# Reading a minibinder's interface with a PemK/MazF toxin

The target is a bacterial toxin of the PemK/MazF family, part of a type II toxin-antitoxin system.

Target sequence: MNKGEVWFVEFPLEEDESKSINRPVIVLDENILGVLSVKITKHKARKEDPYDIPIIYWEEASLRLASTARVSKVTLLTKDSFIFKIGNLHPDDLSRIEDMYRKFLKDNGAI

Starting binder, a 64-residue miniprotein: QPPVENFENEESILAGLPSYDSPEEKILYLRRALRYGKGLSRRVRRRLNMLILILYEEIRRAAA

This is the structural model for those sequences.
Amino acid sequence: MNKGEVWFVEFPLEEDESKSINRPVIVLDENILGVLSVKITKHKARKEDPYDIPIIYWEEASLRLASTARVSKVTLLTKDSFIFKIGNLHPDDLSRIEDMYRKFLKDNGAI
Amino acid sequence: QPPVENFENEESILAGLPSYDSPEEKILYLRRALRYGKGLSRRVRRRLNMLILILYEEIRRAAA
Repeated sequence: MNKGEVWFVEFPLEEDESKSINRPVIVLDENILGVLSVKITKHKARKEDPYDIPIIYWEEASLRLASTARVSKVTLLTKDSFIFKIGNLHPDDLSRIEDMYRKFLKDNGAI
Repeated sequence: QPPVENFENEESILAGLPSYDSPEEKILYLRRALRYGKGLSRRVRRRLNMLILILYEEIRRAAA
């Protein structure tokens, strides 16, 4: 996996990580520990979550529907969760999502 | 053989963290806590995930 790729994955349920649902994600980084991944959802950006970023060029990324990157749901996935590559995120969308990831970390005292 | 792990609550999980010497080992431990912990609130799970991200970023910076 490379940064900016969009993949279909087994994404663990937040309330019970022994269960999963298949969802698209954006790859931000990969190493031996896993794949830093941002959840994509078909739902519109929620007002109560300041880290939701609309994906502007979703068609160019081969997503079926207008989609939202839910940066507050960023997690480190195992490589075994990755099913198949959907496409590549437009550079402008990737830049916005990376900036929001840094903001998310900063807002939570991580950087 | 892995140490006996108590994932009952956030306090027990955090108390086990110093048993691991490296950020890599701490990440793997925290992943087990998220996967096998039962009854953890959504807020606790988010805090544990944030700890994983903090450790992950520490590793990335050290590799840069």

The site on the target spans an acidic loop (E14, E15, E17), a stretch from D29 to L36, a patch from K73 to T78, and a helix bearing Y101, F104 and L105. The binder meets it with helices 2 and 3.

All structures and outcomes here are computed, and none has been checked by experiment. Each round modifies the current lead, initially the starting binder, and its substitutions are kept only if they improve on it.

## From the acidic loop along helix 3

Round 1: what do R35T in helix 2 and R42N in helix 3 do together?

Prediction: the effect is negative. Binder position 35 still only grazes the target's E17 and S18, and N42 rests against the target's E14 as arginine did. Removing positive charge near an acidic loop may be the cost, though the contacts show no clear cause.

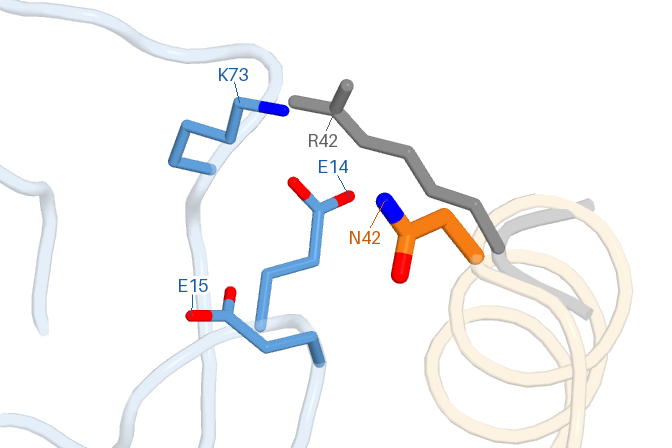
R42N near target E14, E15 and K73, with the old side chain gray, the new one orange and the target's residues blue. Each close-up shows one of several predicted models, with close polar atoms joined by dashes; some don't hold up in repeat predictions, and the text doesn't count them.

Round 2: how does the binder take R45V with Y56F?

Prediction: binding is weaker. Binder position 45 shifts from the target's E15 to E17. Lacking tyrosine's hydroxyl, F56 gives up hydrogen bonds to the target's D29 and N31, although it still lies against L36 and L76. That polar loss is a plausible cause, but R45V may contribute.

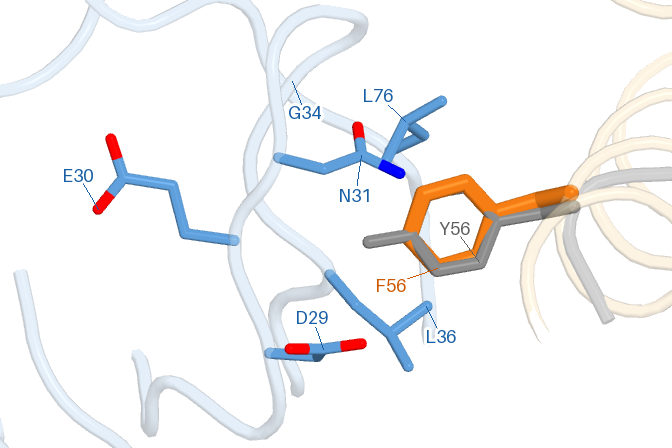
Y56F among target D29, N31, L36 and L76.

Round 3: what follows from E57L?

Prediction: affinity falls. The binder's glutamate hydrogen-bonds to the target's Y101 and lies against both Y101 and L105. Leucine keeps only L105, suggesting that a polar tip is useful here.

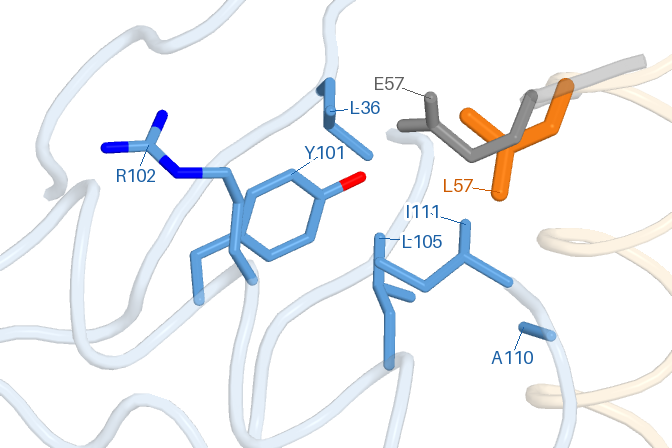
E57L beside target Y101 and L105.

Round 4: how do N49T and I52F fare?

Prediction: they are highly damaging. The binder's N49 hydrogen-bonds to the target's T75 and the backbone of V74, whereas the shorter threonine hardly reaches V74. F52 keeps isoleucine's contact with target L76. The missing bonds look responsible, but the bulkier ring cannot be ruled out.

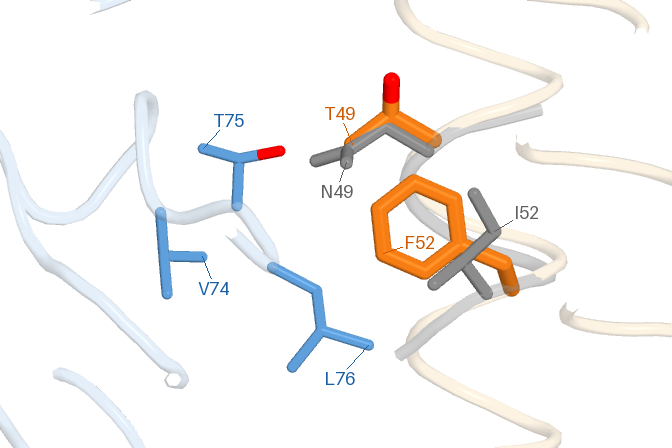
N49T and I52F facing target V74, T75 and L76.

Round 5: what happens with L53T?

Prediction: binding is much weaker. Leucine nestles against the target's V74 and L105. Threonine instead meets target L76 and hydrogen-bonds to N31, while the binder's N49 loses its hydrogen bonds. A small polar residue apparently cannot hold this hydrophobic spot, and the binder shifts.

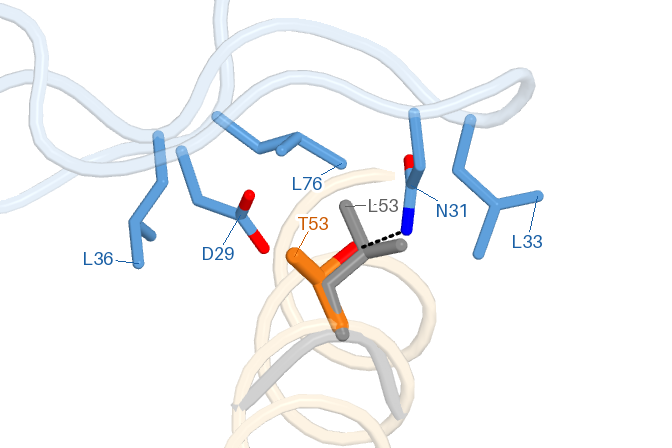
L53T with target N31, L36 and L76, the old binder overlaid on the new pose.

## Around the rim of the site

Round 6: what is the effect of R31G with R60D?

Prediction: it is strongly negative. The binder's R31 hydrogen-bonds to the target backbone at L33, L76 and L77, while glycine makes no lasting contact. In helix 3, D60 replaces a salt bridge to target D29 with a like charge. Either change could hurt.

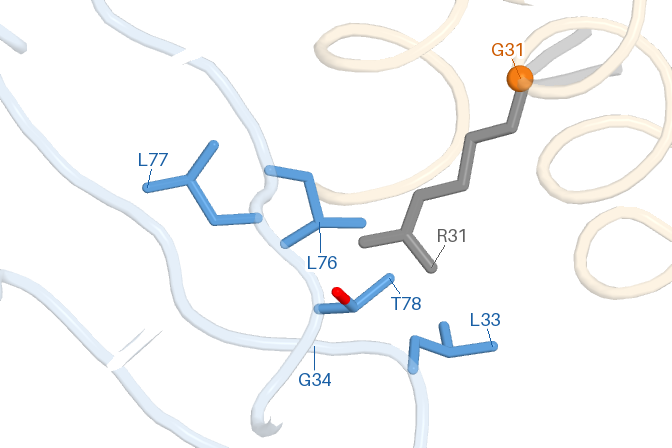
R31G near target L33, L76 and L77.

Round 7: how does R42E compare with the current lead?

Prediction: it is inferior by the score. Where arginine rested on the target's E14, glutamate brings a second negative charge, and the binder's R45 loses touch with target E15. Repulsion from the loop is the likely explanation.

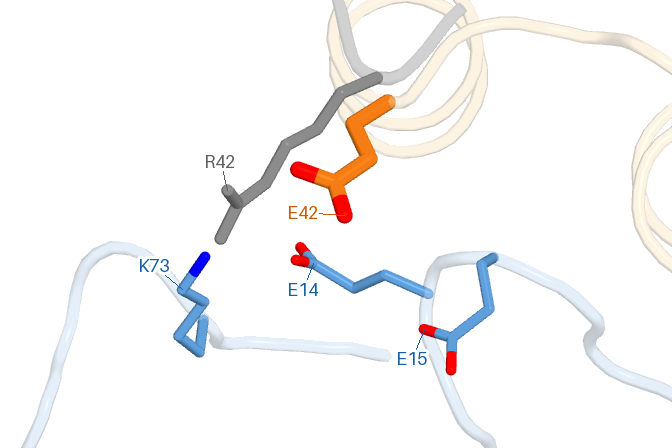
R42E beside target E14 and E15.

Round 8: what does M50R do?

Prediction: affinity drops. Methionine lies across the target's F104 and N108. Arginine hydrogen-bonds to N108 but leaves F104, and the binder's L53 parts from target L105. The new bond seems not to repay the lost hydrophobic contact.

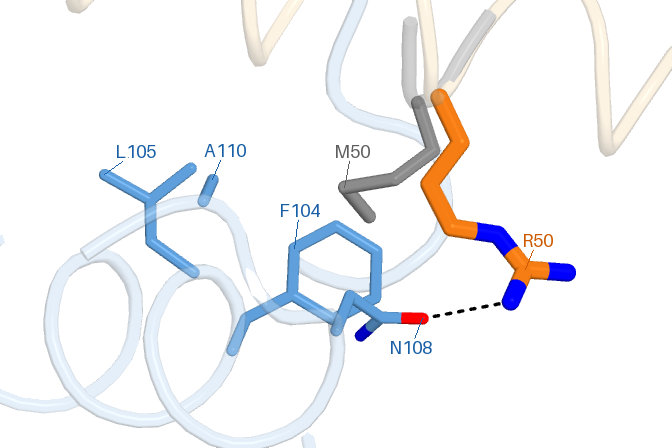
M50R against target F104, L105 and N108.

Round 9: what comes of pairing L34Y and R45Q?

Prediction: the pair is damaging. The binder's Y34 adds a hydrogen bond to target E17, and Q45 moves from E15 to E17. Meanwhile the binder's R46 loses its salt bridge to target E14, so weaker attraction to the loop may outweigh the gain.

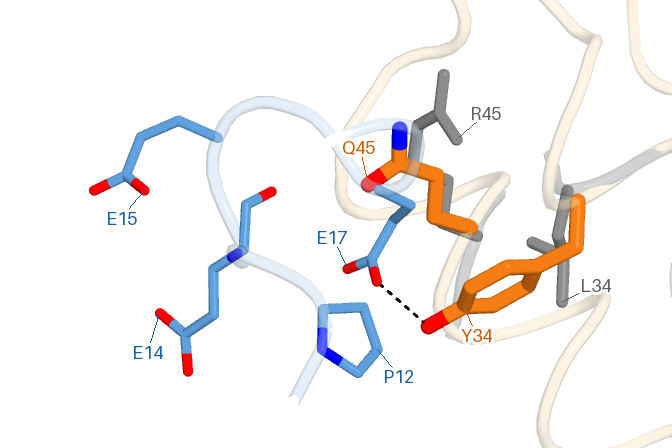
R45Q and L34Y near target E14, E15 and E17.

Round 10: how is R60Y received?

Prediction: binding is weaker. Tyrosine settles against the target's N31 and L33, abandoning the salt bridge to D29. With position 60 changed alone this time, the result suggests that its charge pairing matters.

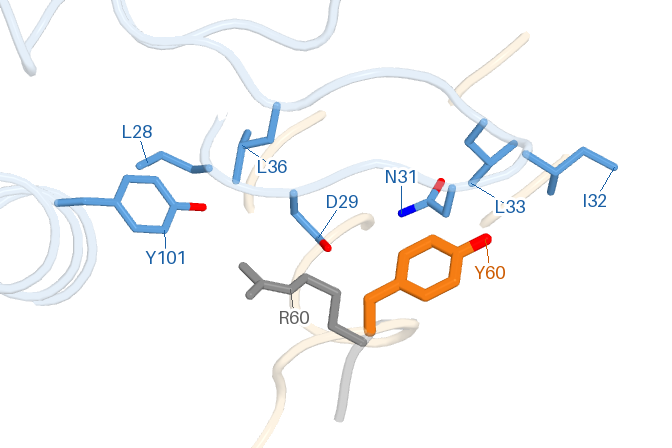
R60Y near target D29, N31 and L33.

## The central patch and helix 2

Round 11: what does L53M bring?

Prediction: the effect is negative. Methionine retains the target's V74 and L105 and adds L36 and T75. However, the binder's R31 stops packing against target L76, and its Y56 against D29. Leucine's compact, branched shape may seat the neighbouring residues better.

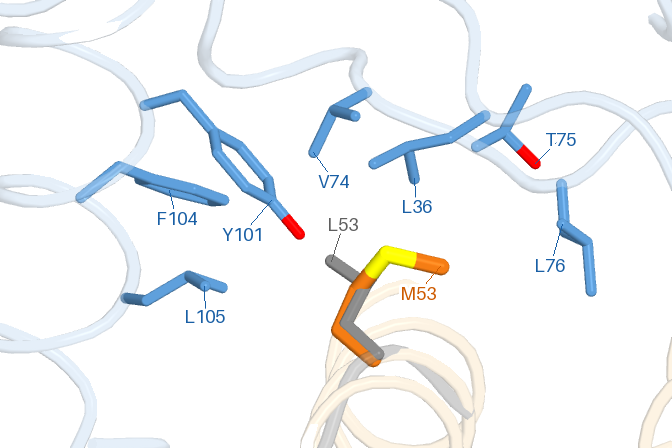
L53M among target L36, V74, T75 and L105.

Round 12: how do R35N and R45I perform?

Prediction: the variant is inferior by the score. Binder position 35 remains peripheral, and I45 contacts target E17 instead of E15. The binder's N49 trades its hydrogen bond to the target's V74 backbone for one to E17, perhaps loosening the centre of the interface.

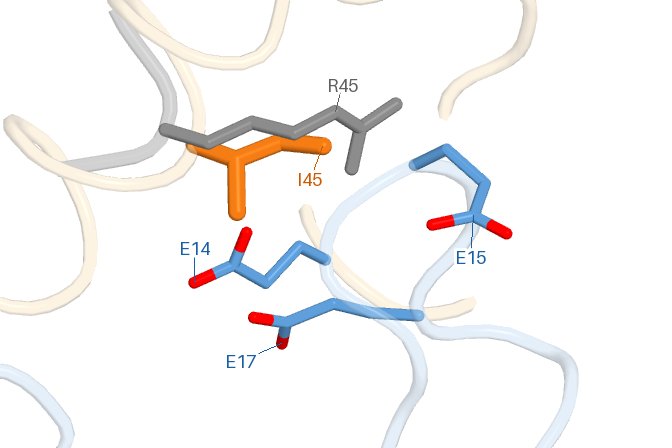
R45I beside target E14, E15 and E17.

Round 13: what results from R31E with M50I?

Prediction: affinity falls sharply. The binder's I50 preserves contact with target F104 and N108, but E31 loses arginine's backbone bonds and only skims target L76. Binder residues I52 and L53 also lose hydrophobic contacts. A carboxylate probably suits this spot poorly, though neither substitution is tested alone.

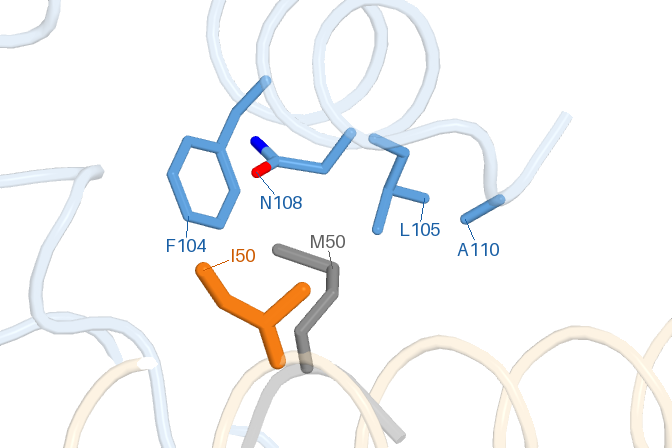
M50I against target F104 and N108.

Round 14: what about R31M?

Prediction: it is advantageous, and this variant becomes the current lead. Methionine also forfeits the backbone bonds and only brushes the target's L33, L76 and T78. But the binder's I27 and L28 now close onto target L33. A nonpolar side chain may let helix 2 settle there, so arginine's bonds appear dispensable.

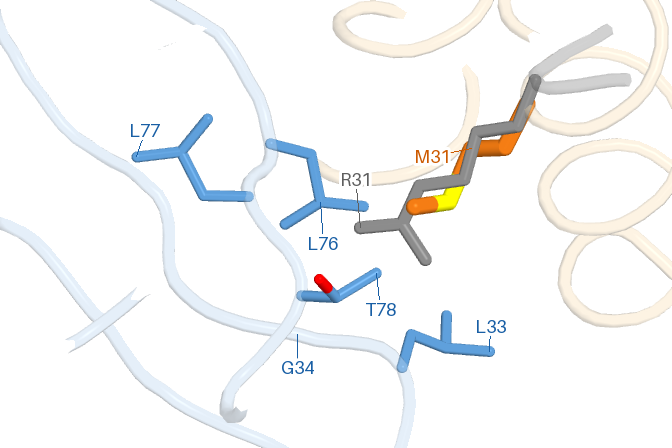
R31M near target L33, L76 and T78.

Round 15: what does P23N, in helix 2, do?

Prediction: it is tolerated, with no real change, and is not kept. Neither side chain holds a contact with the target. The binder's Y56 regains a hydrogen bond to target N31, lost in round 14, without evident benefit.

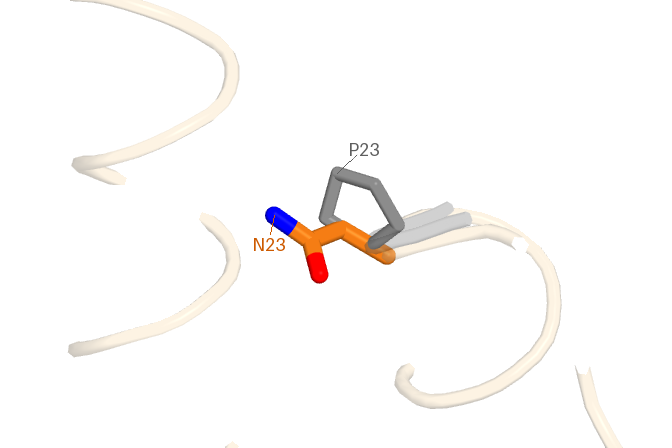
P23N, with no target residue close enough to draw.

## The D29 strand and the acidic loop

Round 16: how do L34K and Y56W fare together?

Prediction: affinity rises, and both join M31 in the current lead. The binder's K34 adds a salt bridge to target E17, as does its R45. Tryptophan keeps a hydrogen bond to target D29, and its larger ring extends to E30 and G34 while still covering L36 and L76. Both look helpful, but their shares are unresolved.

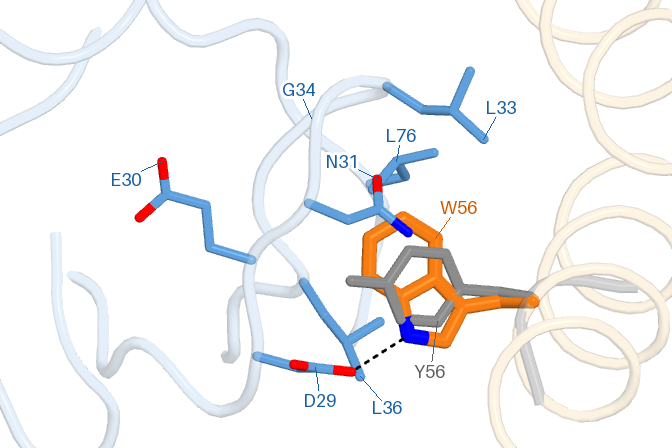
Y56W among target D29, E30, N31, G34, L36 and L76.

Round 17: what happens with M31Q and K34E?

Prediction: binding is weaker. The binder's M31, by now resting on target L76, gives way to a glutamine that scarcely meets it. E34 stays against target E17 but cannot form the salt bridge. Lost hydrophobic contact and mismatched charge could both contribute.

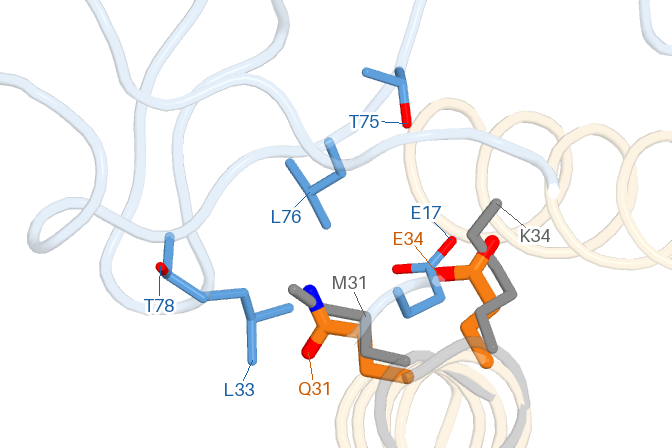
K34E and M31Q near target E17, L33 and L76.

Round 18: what is the effect of R45Y?

Prediction: it is about neutral, so the current lead stands. Tyrosine lies along the target's D16 and E17 and hydrogen-bonds to the E17 backbone. This may offset the loss of salt bridges from binder R45 to E17 and from binder R46 to E14.

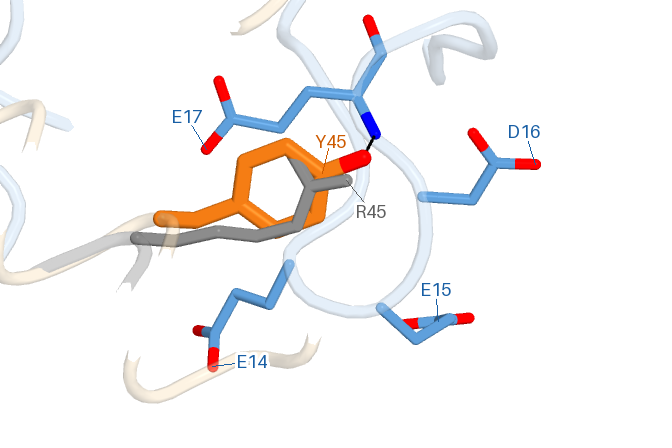
R45Y alongside target D16 and E17.

Round 19: how do K34L and R42I compare with the current lead?

Prediction: they are level with it by the score and are not kept. Salt bridges to target E17 disappear, but the binder's I42 contacts E14 and E15, and its R45 hydrogen-bonds to the E15 backbone. The loop apparently accepts more than one arrangement, and K34 is not essential in this combination.

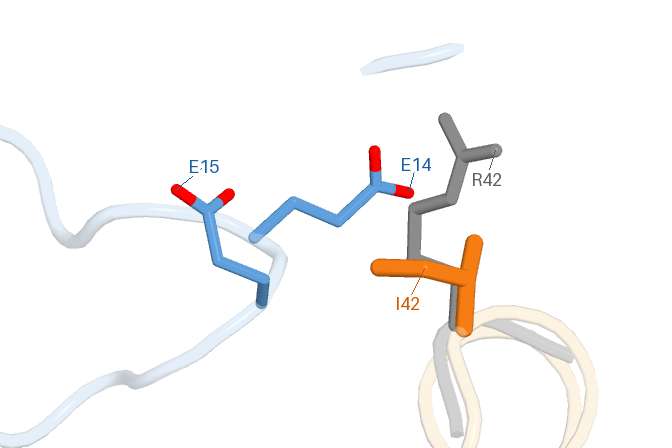
R42I beside target E14 and E15.

## What this target wants

The best design is the round 16 lead, carrying R31M, L34K and Y56W. Its modelled interface is confident, and its predicted binding is far stronger than the starting binder's.

Final sequence: QPPVENFENEESILAGLPSYDSPEEKILYLMRAKRYGKGLSRRVRRRLNMLILILWEEIRRAAA

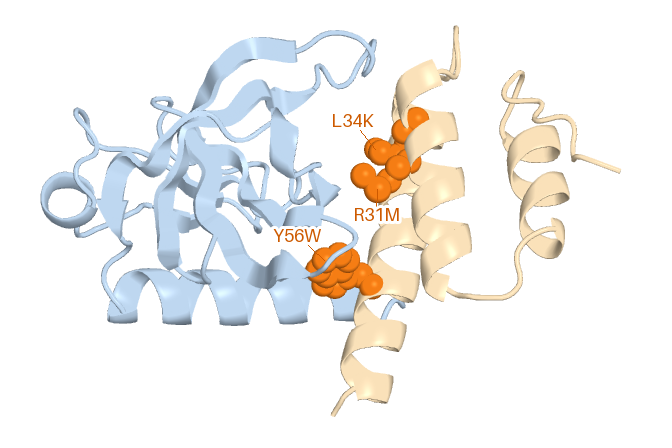
The whole final complex, with the target pale blue, the binder pale orange and side chains that differ from the start as orange spheres.

The predictions favor a hydrophobic centre on helix 3, with leucine at binder position 53 against target L105 and a nonpolar residue such as methionine at 50 against F104. Around it, they favor E57 reaching target Y101 and R60 pairing with D29. Paired substitutions also point to N49 for bonding to target V74 and T75, and to a large aromatic hydrogen-bond donor at 56, with tryptophan in the best design.

On helix 2, they favor methionine at 31 near target L76, with I27 and L28 covering L33. The face toward the acidic loop is more flexible: positive residues at binder positions 34, 42 and 45 suit it, but some uncharged ones that lie well against the loop do about as well.

The choices to avoid, by these predictions, are acidic side chains facing the target's E14, E17 or D29, glycine or glutamate at binder position 31, and threonine or methionine at 53. An extra contact or hydrogen bond is no guarantee of better predicted binding when it unsettles the rest of the interface.